Nanobody design against a molybdopterin synthase sulfur carrier subunit

The target is the molybdopterin synthase sulfur carrier subunit of a Chloroflexota bacterium. The site combines a hydrophobic strand surface, two arginines and neighbouring loops, including the glycine-rich tail.

Target sequence: MSAMRATLQTKVRLFARLAELTGTRETAVEFAEGLTAGQAFALLAGRYPHLNDYEGSVMFAVNAEYVPPEYILQQDDELALIPPVSGGAGAL

Starting nanobody: EVQLVESGGRLVRTGGSLRLSCAASGFTSSLEIMGWFRQAPGKEREVVAAIELDIGLPWHADFVKGRFTISRDNAKNTVYLQMNSLKPEDTAVYYCAAKEDDELGDNTDYDYWGQGTQVTVSS

Structure prediction before any mutation:
């Protein structure tokens, strides 16, 4: 390969218990084209192992719109990770 | 130290539209979520919608999806509830509420409440 592939980046906002477990409300993920929201969570769980407690239960939003875990991230997306709520039927 | 003031409640006909406003004042920088609740006569207060204030992520109760939309204007510390296709069952006092945690969809533990605004939907 004669040229470096472009690296895409998305900001990640962590809410509630996820921010507590990681010690930050914001981070970023760098990725090659084609990474999904669910895969970005898995990359972050590699950096912050306690996130694995929430595998399969986190909701995803991109630019303030809910997306499925299969959503393919774009350059400059803002990805939000929202943990399940403990007490309410108010979950989306 | 945080005050919430609702406005916009009035009498409207079935099928009509109405927009409620809630202005926050005081030490609003600690607020993470604002929302709307309602209470009809003889019923318990129930959550209608909420919005996370940093990124604008909304939440709506199932019984209002497609009819009501929560939104915000951070420059004015104000949230809105746009109410379309109103039904007599929507008749209630609507309360603005706010909280300092960022657990969207958790309908408990709101810290601050407004006085309420009456919405009446006639046939």
């Amino acid at each position: 390969m004669s040229a470096m592939r472009a690296t895409l980046q998305t900001k990640v906002r962590l809410f509630a218990r996820l921010a507590e477990l990681t010690g930050t409300r914001e981070t970023a993920v760098e990725f090659a084209e084609g990474l999904t929201a669910g895969q970005a969570f898995a990359l972050l769980a590699g950096r912050y192992p306690h996130l694995n407690d929430y595998e399969g239960s986190v909701m995803f939003a991109v630019n303030a719109e809910y997306v499925p875990p299969e959503y393919i991230l774009q350059q400059d997306d803002e990805l939000a990770l929202i943990p399940p709520v403990s007490g309410g039927a108010g979950a989306l | 130290e945080v005050q919430l003031v609702e406005s916009g409640g009035r009498l409207v006909r079935t099928g009509g539209s109405l927009r409620l406003s809630c202005a926050a004042s005081g030490f609003t920088s600690s607020l993470e979520i604002m929302g709307w609740f309602r209470q009809a006569p003889g019923k318990e207060r129930e959550v209608v919608a909420a919005i996370e204030l940093d990124i604008g992520l909304p939440w709506h109760a199932d019984f209002v999806k497609g009819r009501f939309t929560i939104s915000r204007d951070n420059a004015k510390n104000t949230v809105y509830l746009q109410m379309n296709s109103l039904k007599p069952e929507d008749t209630a006092v609507y309360y603005c509420a706010a909280k300092e945690d960022d657990e969207l969809g958790d309908n408990t533990d709101y810290d601050y409440w407004g006085q309420g605004t009456q919405v009446t939907v006639s046939s």

All structures and binding effects here are computed, not measured. Numbering is sequential along each chain rather than by antibody convention, and residues belong to the binder unless marked as the target's. Each candidate is made from the incumbent, the best design so far.

1. G105S/T108D alters CDR3, where G105 grazes target V85 and T108 has no lasting contact. Predicted binding strength is about level with the starting design, which remains the incumbent. S105 hydrogen-bonds to the backbone of target S86, D108 finds no partner, and W59 loses target L92. The gain and loss may cancel.

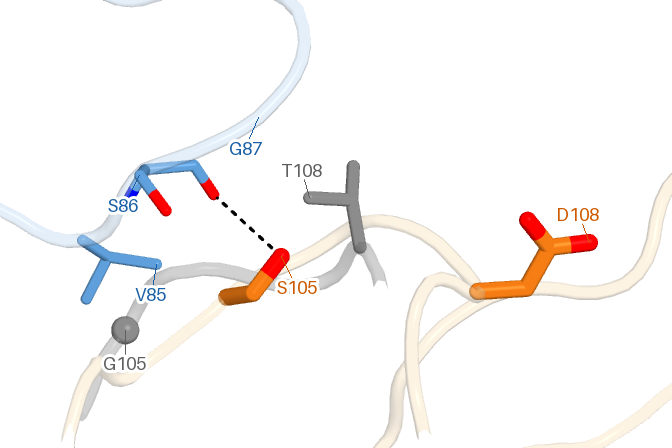
G105S/T108D near target V85, S86 and G87, with old side chains gray, new ones orange and target residues blue. Each close-up shows one of several predicted models, with close polar atoms joined by dashes; only those that persist from model to model count as bonds in the text.

2. W59L/D102V replaces W59 in CDR2, which rests on target G90 and L92, and D102 in CDR3, which salt-bridges target R13 and R25, lies against target F15 and hydrogen-bonds to the backbone of target A16. The change badly hurts predicted binding and is dropped. No reliable pose emerges. Losing the carboxylate between two arginines is a plausible cause, though neither mutation is isolated.

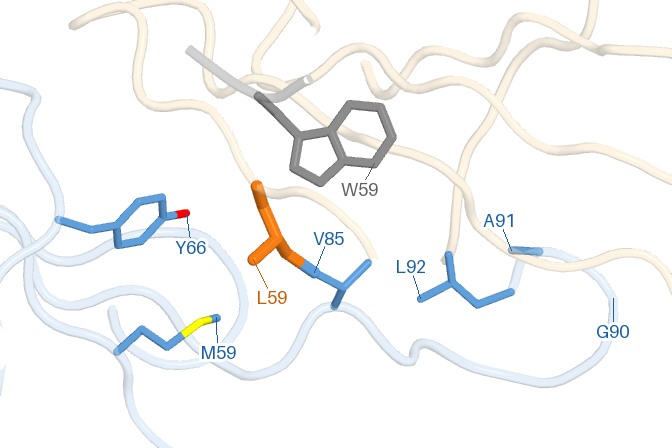
W59L beside target Y66, G90 and L92.

3. E52R/L57I alters CDR2, where E52 pairs with target R13 and touches target F15, while L57 nestles against target A64, Y66 and I82. With these mutations, the binder is predicted to bind more loosely, so the incumbent stays. Its placement is uncertain. R52 may repel target R13, or the beta-branched isoleucine may fit poorly.

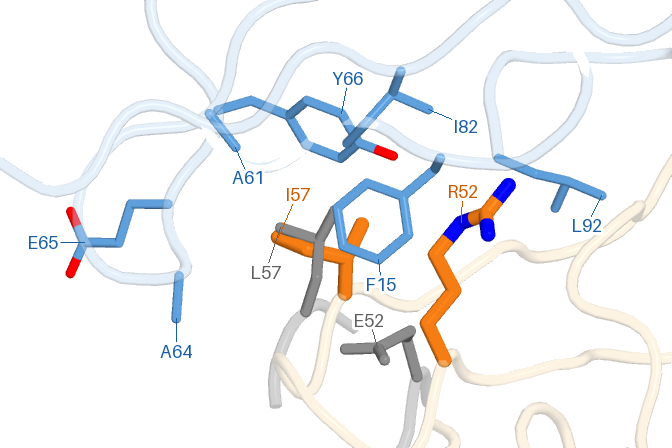
E52R/L57I with target F15, A64, Y66 and I82.

4. P58L/D102G/D106V changes P58 in CDR2, whose backbone hydrogen-bonds to target Y66, the arginine-bridging D102, and D106 in CDR3, which brushes target V85. The modelled interaction is severely undermined, and the candidate is discarded. New contacts cannot be assigned, but glycine cannot form D102's salt bridges, which may explain the loss.

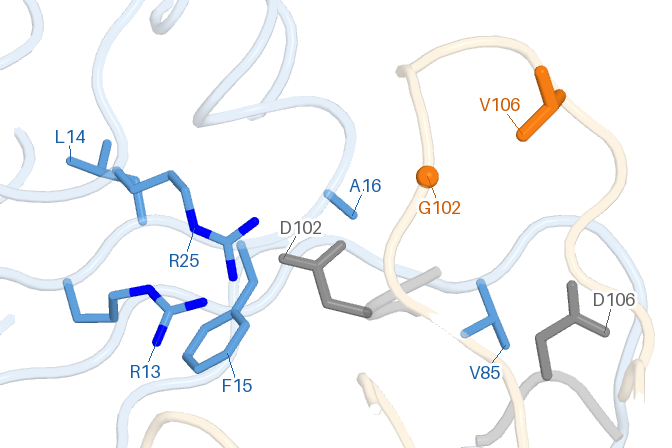
D102G/D106V overlaid on the incumbent's pose, near target R13, R25 and V85.

5. L57V/D102F shortens the leucine lying against target A64, Y66 and I82 and swaps the acid between the target arginines for a ring. The candidate is predicted to be strongly affinity-lowering and is set aside. Without a dependable pose, reduced packing and lost charge pairing both remain possible causes.

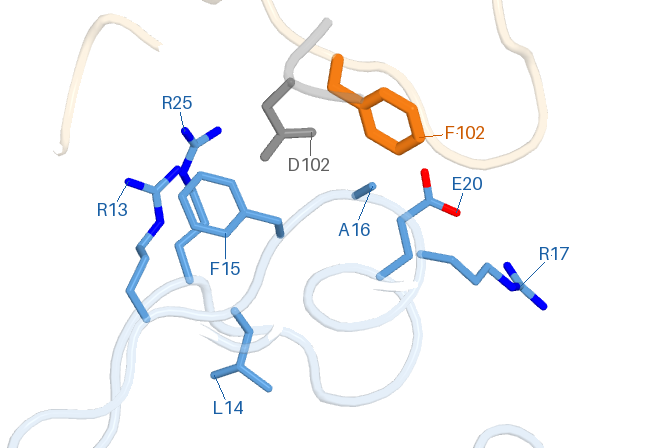
D102F overlaid on the incumbent's pose, among target R13, F15 and R25.

6. I55R/P58I replaces I55 in CDR2, which leans on target F15, and P58, the backbone partner of target Y66. On this prediction, the pair would make binding much weaker, and it is not kept. No convincing complex forms. Arginine may be unwelcome beside hydrophobic target F15 and positive target R13, and removing proline may loosen the loop.

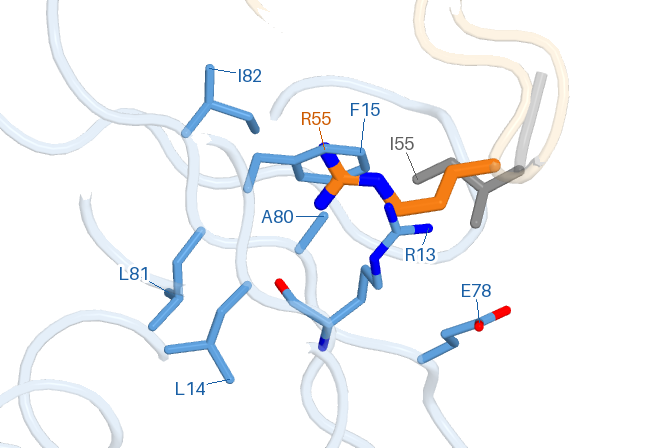
I55R overlaid on the incumbent's pose, near target R13, F15 and I82.

7. P58H/G105S/N107K changes the proline bonded to target Y66 and two CDR3 residues that skim target V85 and G90, respectively. Computed binding strength seems level with the incumbent, which stays. The new contacts are all faint: H58 with target Y66, S105 with target V85 and S86, and K107 with target S86 and G87. Proline itself therefore appears dispensable.

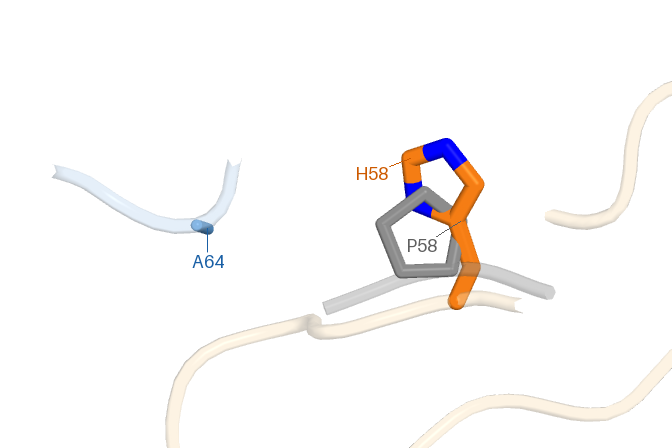
P58H near target A64.

8. D54P/L57E/D102E replaces D54 in CDR2, salt-bridged to target R13, along with L57 on the target's hydrophobic patch and D102 between its arginines. The change greatly hurts modelled binding and is rejected. The pose is unresolved. A lost salt bridge, a buried charge at 57 or an overlong acid at 102 could each contribute.

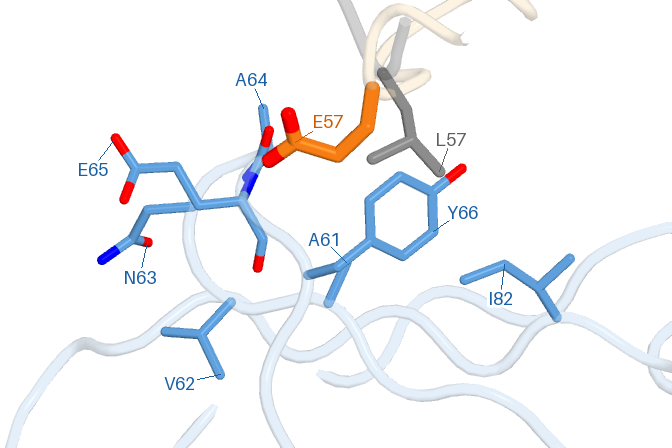
L57E overlaid on the incumbent's pose, by target A61, A64, Y66 and I82.

9. E52Q/D106L removes the acid paired with target R13 and another that grazes target V85. With both in place, the binder is expected to bind about as before, and the incumbent stays. Q52 keeps target F15 but loses the salt bridge. L106 contacts target V85, G88 and G90 and forms a backbone hydrogen bond with target S86. Elsewhere, L57 gains target E65, L104 gains target V85, and W59 loses target L92. The added contacts may offset the losses.

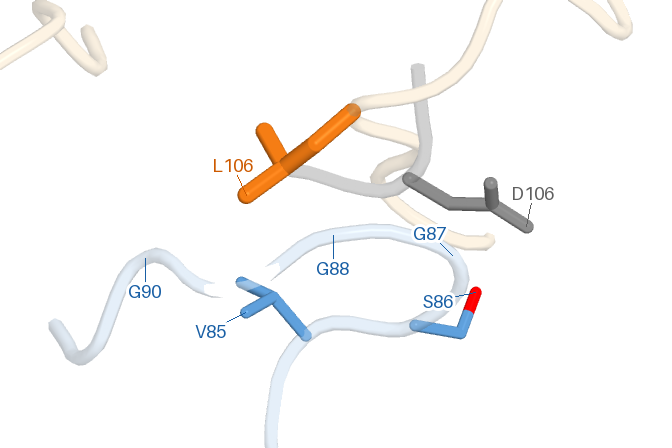
D106L along target V85, S86, G88 and G90.

10. W59A/G105Y removes the ring resting on target G90 and L92 and adds one where glycine brushes target V85. Due to these mutations, the predicted interaction is heavily undermined, and neither is retained. There is no trustworthy pose. Lost packing at 59 or crowding at 105 could be responsible.

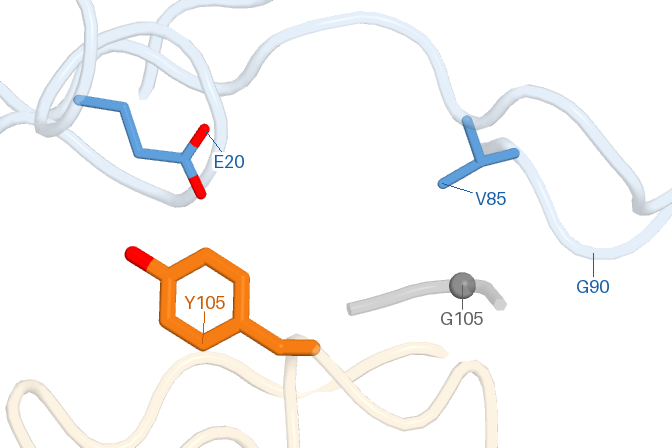
G105Y overlaid on the incumbent's pose, near target E20, V85 and G90.

11. G105D alone puts an acid where glycine lightly touches target V85. The candidate is computed to be sharply affinity-lowering and is dropped. No clear pose is available to explain this. Since serine is tolerated here, the charge or shape of aspartate is a likelier problem than the loss of glycine.

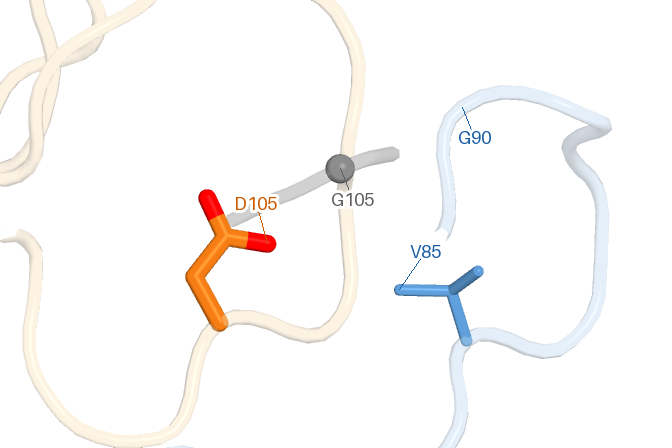
G105D overlaid on the incumbent's pose, near target V85 and G90.

12. W59N exchanges the tryptophan on target G90 and L92 for a small amide. On this prediction, binding would be little different, so the incumbent stays. N59 hydrogen-bonds to target Y66 and still touches target L92. A polar contact can apparently stand in for the large ring.

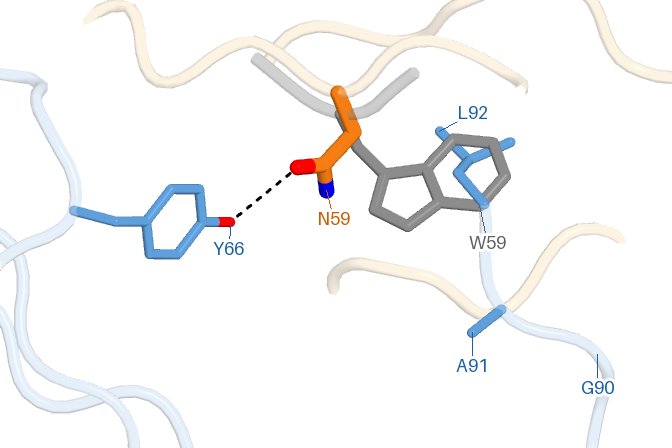
W59N with target Y66, G90 and L92.

13. G56F/W59L enlarges a CDR2 glycine that just reaches target A64 and again replaces the tryptophan on the target's tail. Predicted binding strength is far lower than for the incumbent, which stays. The binder has no settled placement. Phenylalanine may clash or distort the loop, but W59L is never tested alone and may contribute.

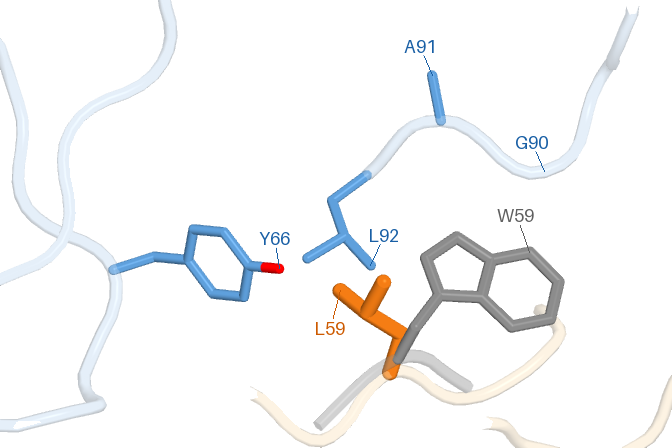
W59L overlaid on the incumbent's pose, beside target Y66, G90 and L92.

14. E52D/G105T shortens the acid touching target R13 and F15 and replaces the glycine near target V85. The change helps predicted binding, and this candidate becomes the incumbent. The pose shifts, with D52 keeping both contacts and T105 making no steady one. These contacts do not explain the gain, which may come from the altered seating.

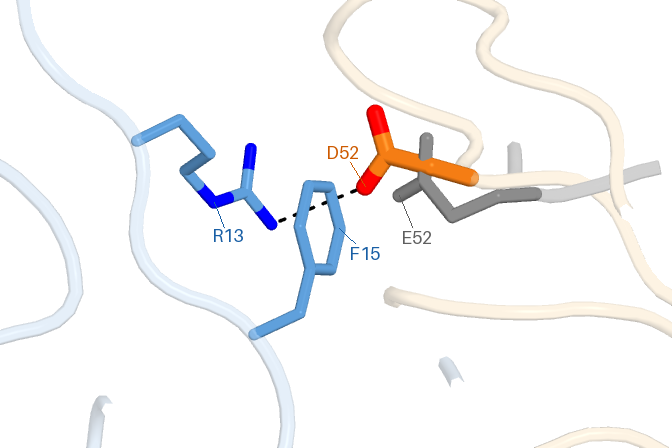
E52D beside target R13 and F15.

15. L57K replaces a leucine that now sits against target F15, A61, A64, Y66 and I82. Once lysine is introduced, the binder is predicted to bind far more loosely, so L57 stays. No credible pose results. This single mutation suggests that the largely nonpolar patch resists burying a charge, consistent with the candidate containing L57E.

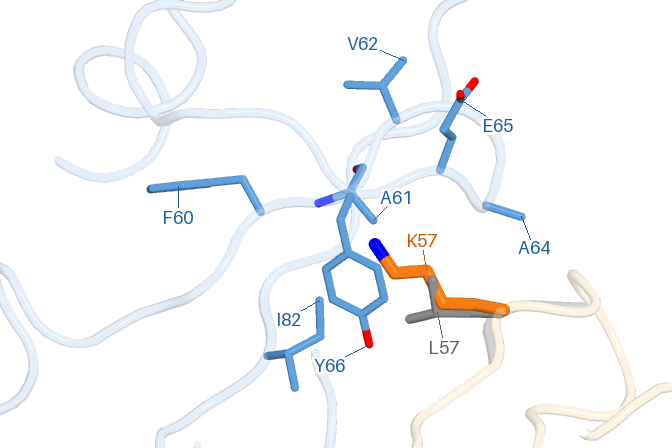
L57K overlaid on the incumbent's pose, among target A61, A64, Y66 and I82.

16. D52Y/D106N/N107Y replaces D52, which contacts target R13 and F15, D106, now close to the like charge of target E20, and N107, which has no stable partner. The modelled interaction is reinforced, and all three mutations carry forward. In a shifted pose, Y52 lies against target F15 and I82, N106 forms a backbone hydrogen bond with target S86, and both N106 and Y107 touch target G87. L57 gains target E65, while W59 leaves target G90 and A91. Aromatic packing and relief of repulsion may both help, but their shares cannot be separated.

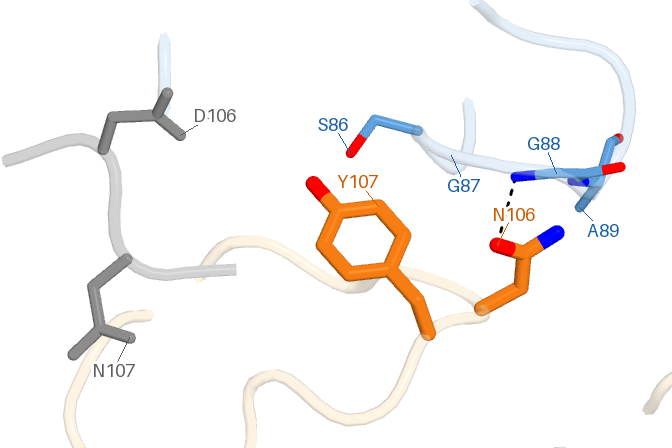
D106N/N107Y beside target S86, G87 and G88, with the old binder overlaid on the new pose.

17. N106T changes the residue that pairs backbones with target S86 and rests on target G87. The candidate is predicted to be affinity-enhancing and becomes the incumbent. T106 keeps both contacts and adds a side-chain hydrogen bond to the backbone of target S86, which Y107 now also touches. The threonine hydroxyl probably sits at a suitable distance to secure the tail.

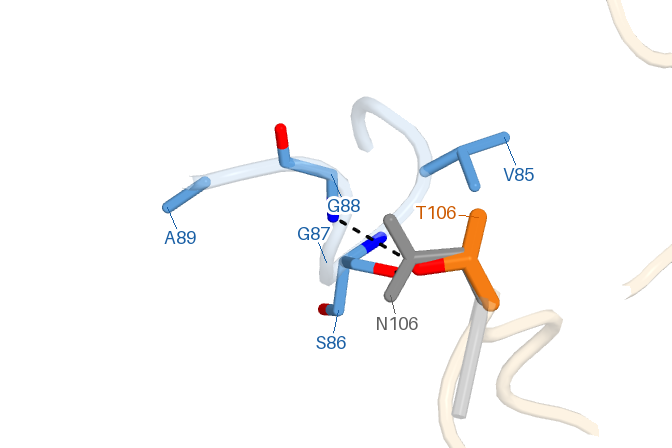
N106T along target V85, S86, G87 and G88.

The best design carries E52Y/G105T/D106T/N107Y relative to the start. It is predicted to bind far better, with a confidently modelled interface.

Final sequence: EVQLVESGGRLVRTGGSLRLSCAASGFTSSLEIMGWFRQAPGKEREVVAAIYLDIGLPWHADFVKGRFTISRDNAKNTVYLQMNSLKPEDTAVYYCAAKEDDELTTYTDYDYWGQGTQVTVSS

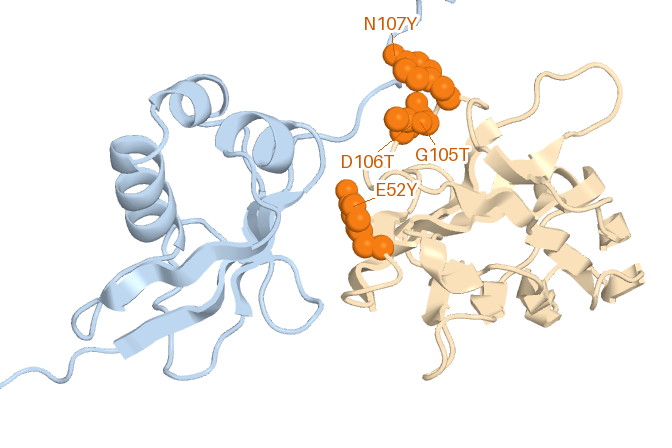
The final complex, with the target pale blue, the binder pale orange and side chains that differ from the start as orange spheres.

The predictions favor a binder that covers the hydrophobic surface around target F15 and I82 with tyrosine at 52, isoleucine at 55 and leucine at 57. They also favor acids facing the arginines: D54 for target R13, and E32 in CDR1 with D102 for target R25. Every candidate replacing D102 fares much worse, although each carries other mutations. Position 52 needs no charge.

Along target V85 to G87, the predictions favor backbone hydrogen bonds from L104 and T106, supported by the T106 hydroxyl and packing from T105 and Y107. Positions 58 and 59 tolerate some polar replacements. The clearest things to avoid are lysine at 57 and aspartate at 105. Combined mutations also cast doubt on other replacements of L57, arginine at 52 or 55, and bulk at 56.